Engineer: The target is a HypC/HybG/HupF family hydrogenase formation chaperone from Actinomycetota: MCLGIPARVVAVADGDARVADVETGSTRRRVSLDMLPAGGKRVEAGDWVVVHMGFAMDAIGADEAMDILRSMAELGMAEGVGIPETAAE

The starting minibinder is: SDDAERAIEEAVDIFRKLMRATRKAVKKKKKSDDDEVHEAIDILIEALELLKDVLKSLKDEADDRNKKKVDILIEIIDDLIDFLKELKDQ

The two are predicted to dock like this:
Amino acid sequence: MCLGIPARVVAVADGDARVADVETGSTRRRVSLDMLPAGGKRVEAGDWVVVHMGFAMDAIGADEAMDILRSMAELGMAEGVGIPETAAE
Amino acid sequence: SDDAERAIEEAVDIFRKLMRATRKAVKKKKKSDDDEVHEAIDILIEALELLKDVLKSLKDEADDRNKKKVDILIEIIDDLIDFLKELKDQ
């Protein structure tokens, strides 16, 4: 999905701050944090990221994550990525 | 090299900004389909093509980790350009 898939960080891997487990709806996956800015605050459990091809590309707020999910549901792009259609409400 | 690594980090930052601008353009396209929206999409396509060219030139000096980052980014950029061209045709 070219616009990226918002996902909530479930856990950052112990001993390796470059990998996190993330979740979108019922879909869980392991992603690399290696594309996020080196400086500043590191992502934590509960934060939202935009995922492309196994990489977290951006850290975003919950409101922006919901906007992205809503747009995906409206465009029929949610199927196959574990995004519940009712989240568009 | 350190210079290539820094340049790749800057390219990723630019990509992040272009992705955010693309999301805004998609929202504007839904609201209106005027000349201003079409120009914005054209500018985004040109910027993405330029960023792809820069990434290709940086790849030769990158280590294996950064080569992988460049490969992934180029693939995302190609998909995004295709998406933006399709968006204009709607």

Analyst: All structures and binding outcomes here are computed rather than measured.

Engineer: The first step is R23E. On binder helix 1, R23 forms a salt bridge with target E64 and lies against I68. Can the variant out-bind the starting design?

Analyst: No, it is predicted to fall far short, with no reliable binding arrangement. Glutamate probably turns the attraction to E64 into repulsion.

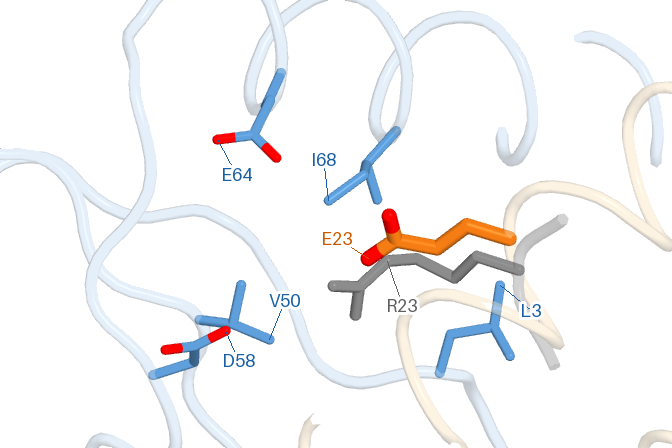
R23E near target E64 and I68, with the old side chain gray, the new one orange and target residues blue. The close-ups each come from a single predicted structure, whose polar contacts are dashed; the text goes by what most predictions agree on, which may be fewer bonds.

Engineer: On helix 3, I76 rests against target H52 and M53. Should I worry about I76S?

Analyst: Yes, binding is predicted to worsen. Serine hydrogen-bonds to H52, but the M53 contact goes, and binder M19 loses H52. One polar bond seems a poor trade for nonpolar bulk.

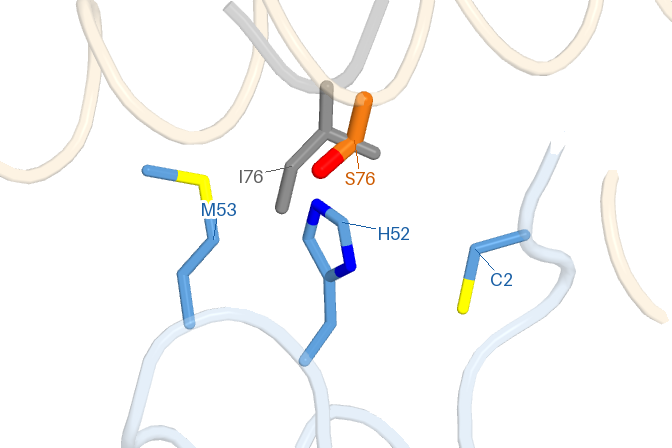
I76S beside target H52 and M53.

Engineer: R16, on helix 1, hydrogen-bonds to the backbone of target M35 and M57 and touches P37 and D58. Does R16Y bind more or less avidly?

Analyst: Far less avidly, by prediction, and its placement is uncertain. Tyrosine likely cannot replace arginine's several hydrogen-bond donors.

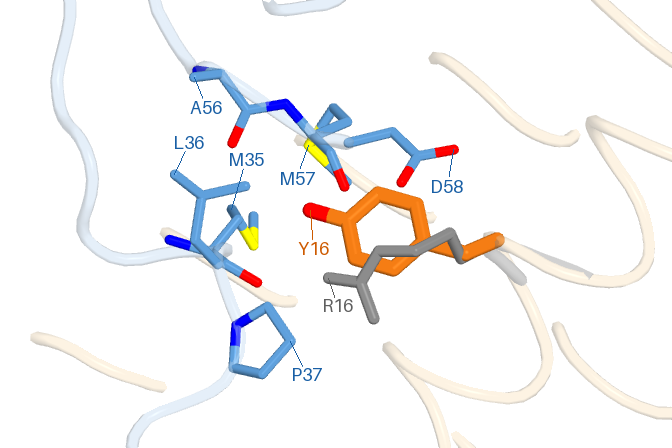
R16Y laid onto the earlier design's pose, near target M35, P37, M57 and D58.

Engineer: Does R16E, at that same backbone-binding position, improve binding?

Analyst: No, predicted binding is far worse, again without a dependable complex. Glutamate cannot donate to backbone carbonyls and may repel target D58. The starting design remains the parent.

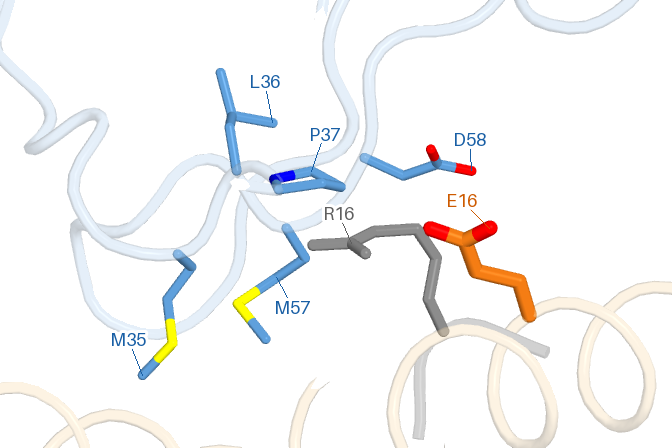
R16E near target M35, M57 and D58.

Engineer: K30, farther along helix 1, forms a salt bridge with target E74. Does K30E weaken binding?

Analyst: No, predicted binding is about unchanged, even with two negative charges now close together. That bridge apparently contributes little. We keep the parent.

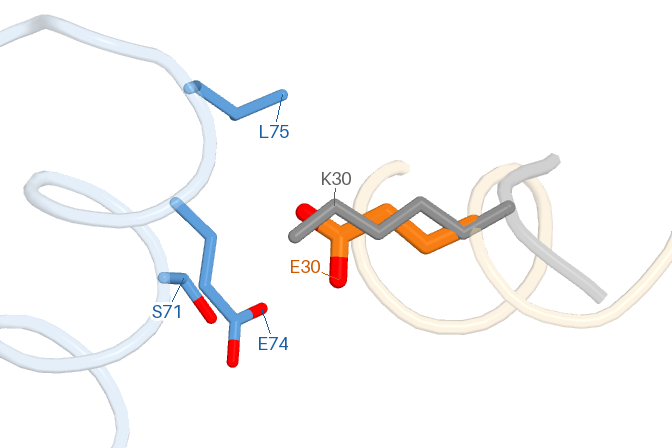
K30E beside target E74 and L75.

Engineer: E75, on binder helix 3, leans on target M53. Where does E75D stand against the parent?

Analyst: About level in the predictions, so it isn't kept. Aspartate still reaches M53, suggesting length matters little here, though binder L80 loses target C2.

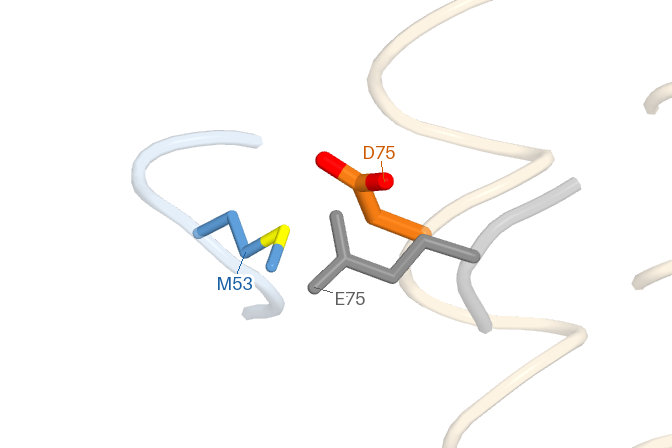
E75D beside target M53.

Engineer: V12, on helix 1, contacts target M35. Can V12L out-bind the parent?

Analyst: Yes, by a large predicted margin. Leucine also meets M35, and its longer nonpolar side chain may fit the methionine more snugly. Binder R20 gains a salt bridge to target E64 and I76 reaches M57, while I72 loses M53. This becomes the parent.

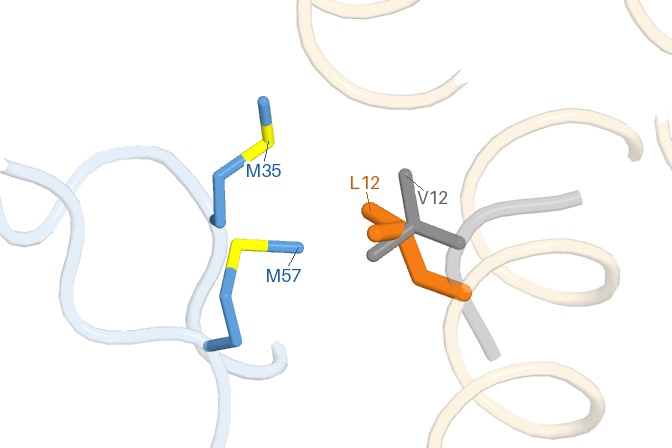
V12L near target M35 and M57.

Engineer: F83, on helix 3, sits against target C2 and L3. Should I worry about F83T?

Analyst: Yes, binding is expected to drop sharply. Threonine touches only target M1, while binder M19 loses L3 and R16 loses the parent's salt bridge to D58. The large ring probably covers a nonpolar patch that threonine cannot.

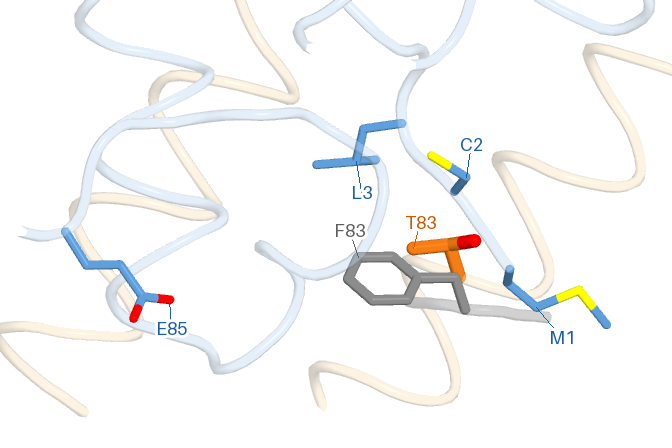
F83T near target M1, C2 and L3.

Engineer: In this parent, I76 touches target H52, M53 and M57. Does I76S bind more or less avidly here?

Analyst: Far less avidly, the predictions say. Serine and binder D79 both hydrogen-bond to H52, but position 76 loses both methionines, M19 loses L3 and H52, and the R16 bridge to D58 goes. The larger penalty may reflect isoleucine having more contact to lose now.

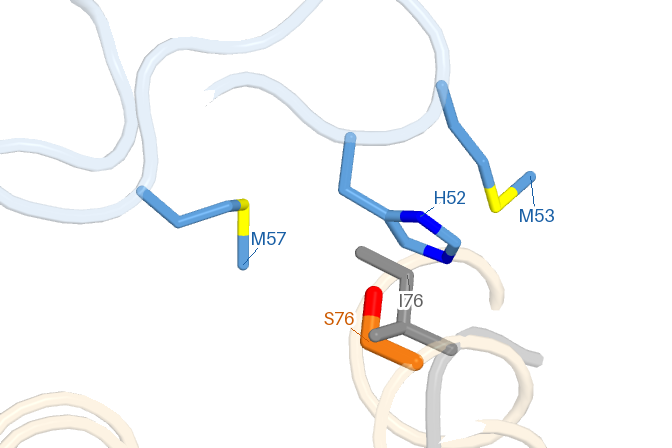
I76S near target H52, M53 and M57.

Engineer: K69, on helix 3, hydrogen-bonds to the backbone of target D34 and touches M35. Does K69T improve binding?

Analyst: No, modelled binding is much worse. Threonine keeps M35 but loses the hydrogen bond, presumably for lack of reach. Helix 1 contacts also shift: binder R20 and K27 gain polar links, while R16 loses its D58 bridge and M19 loses L3.

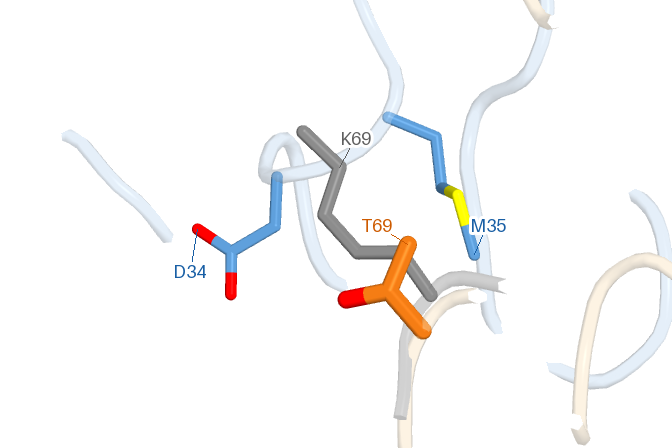
K69T beside target D34 and M35.

Engineer: I76V shortens the side chain touching target H52, M53 and M57. Does it weaken binding?

Analyst: Yes, it is predicted to be far weaker. Valine retains only H52, and binder M19 again loses L3 and H52. Together with serine, this suggests the site needs isoleucine's size as well as its nonpolar character.

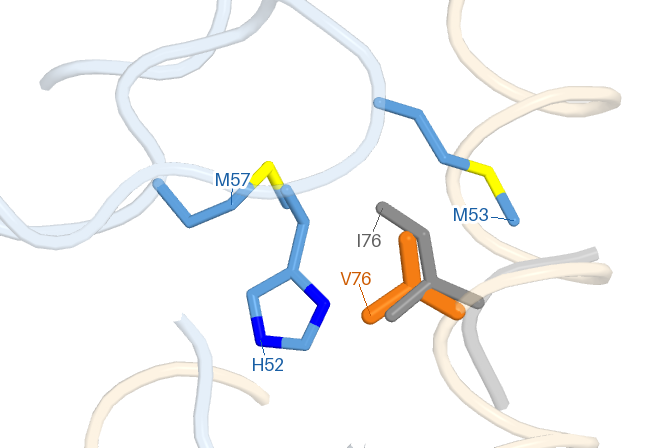
I76V near target H52, M53 and M57.

Engineer: L80, on helix 3, only grazes target C2 and L3. Where does L80N stand?

Analyst: Far behind the parent in predicted binding. Asparagine contacts C2 and hydrogen-bonds to its backbone, while binder M19 loses H52. Shielding an amide from water may cost more than that bond returns.

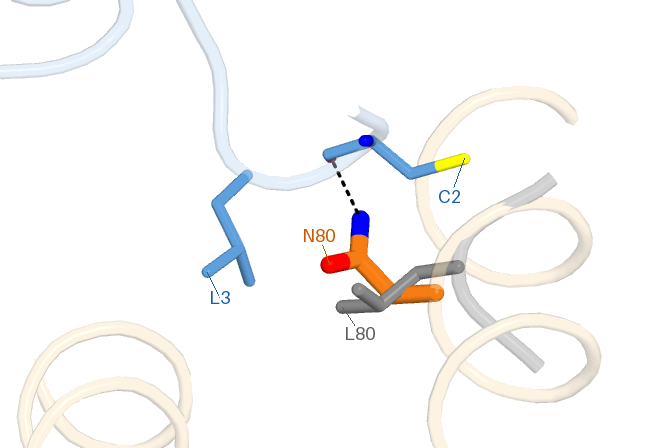
L80N beside target C2 and L3.

Engineer: Can L80I, replacing the same loosely touching leucine, out-bind the parent?

Analyst: Yes, it is predicted to. Isoleucine settles against target C2, and binder F83 reaches M77. Its different branching probably fits better while keeping the patch nonpolar. This is the new parent, with V12L and L80I.

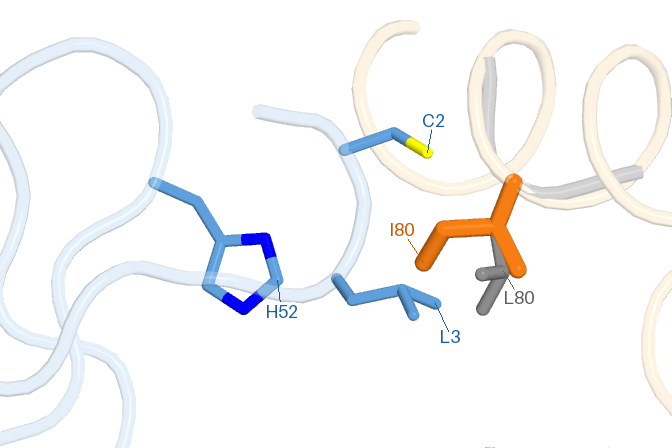
L80I near target C2, L3 and H52.

Engineer: R23 still pairs with target E64 and touches I68. Should I worry about R23V?

Analyst: Yes, predicted binding falls steeply. Valine makes no lasting target contact, and binder L12 and I80 lose M35 and C2, though V26 and K27 gain contacts. Since neutral valine fares badly too, glutamate's penalty probably reflected the loss of arginine's reach and charge as well as any repulsion.

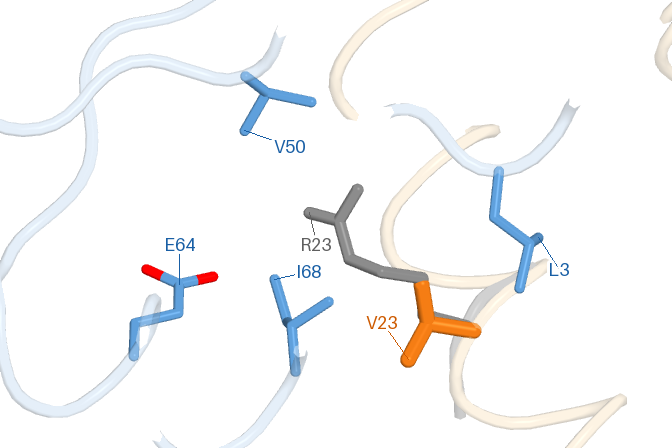
R23V near target E64 and I68.

Engineer: K27, on helix 1, just brushes target S71. Does K27N bind more or less avidly?

Analyst: About equally, by prediction. Asparagine only skims target S71 and L75, so neither side chain seems to contribute much. The parent stays.

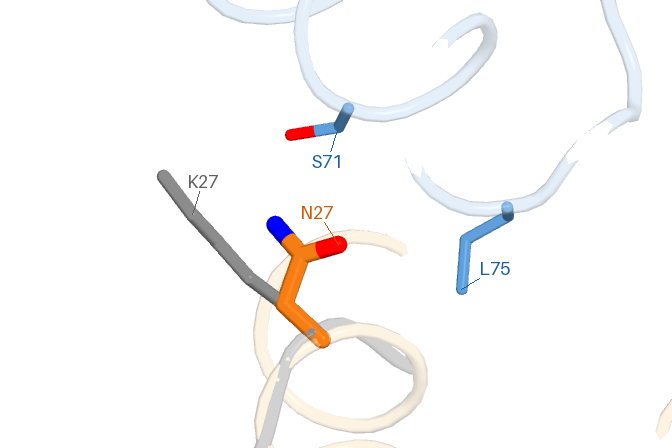
K27N near target S71 and L75.

Engineer: Here K30 forms a salt bridge and a backbone hydrogen bond with target E74, and touches L75. Does K30H improve binding?

Analyst: Yes, predicted binding goes up, and the mutation is kept. Histidine retains only the L75 contact. Its ring may suit the leucine, though the contacts don't explain the gain. As with K30E, the bridge looks dispensable.

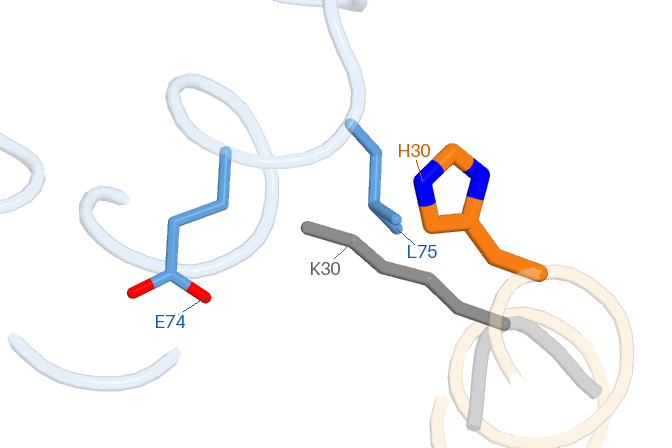
K30H beside target E74 and L75.

Engineer: R65, on helix 3, makes marginal contact with target D34. Does R65D weaken binding?

Analyst: No, computed binding stays about the same. Aspartate has no persistent target contact, so this position is probably peripheral. Binder L12 also loses M35, without an evident penalty. The mutation isn't kept.

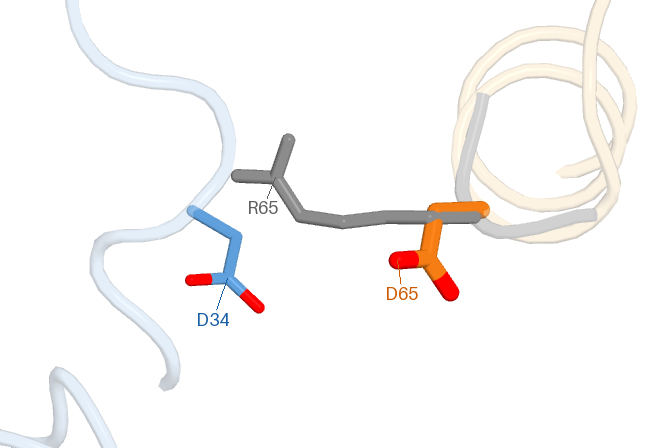
R65D near target D34.

Engineer: Which design is best overall?

Analyst: The one with V12L, L80I and K30H, which has a confidently modelled interface and is predicted to bind far better than the start: SDDAERAIEEALDIFRKLMRATRKAVKKKHKSDDDEVHEAIDILIEALELLKDVLKSLKDEADDRNKKKVDILIEIIDDIIDFLKELKDQ

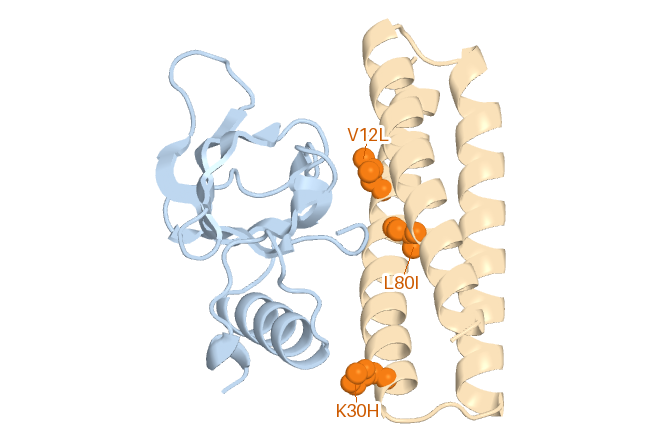
The final complex, with the target pale blue, the binder pale orange and side chains that differ from the start as orange spheres.

Engineer: What does this target want from a binder?

Analyst: The predictions favor well-fitted nonpolar side chains from helices 1 and 3: leucine at 12 against target M35, isoleucine at 76 against H52, M53 and M57, isoleucine at 80 against C2, and phenylalanine at 83 over C2, L3 and M77. Binder F15, M19 and I72 add nonpolar contacts but are untested.

They also favor long, positive side chains on the binder: R16 for the target's M35 and M57 backbone and D58, K69 for the D34 backbone, and R23 near I68 and E64, although in the final model only R20 bridges to E64. At 30, histidine against target L75 is preferred to lysine. Binder positions 27, 65 and 75 tolerate the mutations tried.

The predictions argue against replacing R16 or R23, shortening K69, shrinking I76 or F83, and putting polar side chains at 76 or 80, even ones that gain a hydrogen bond.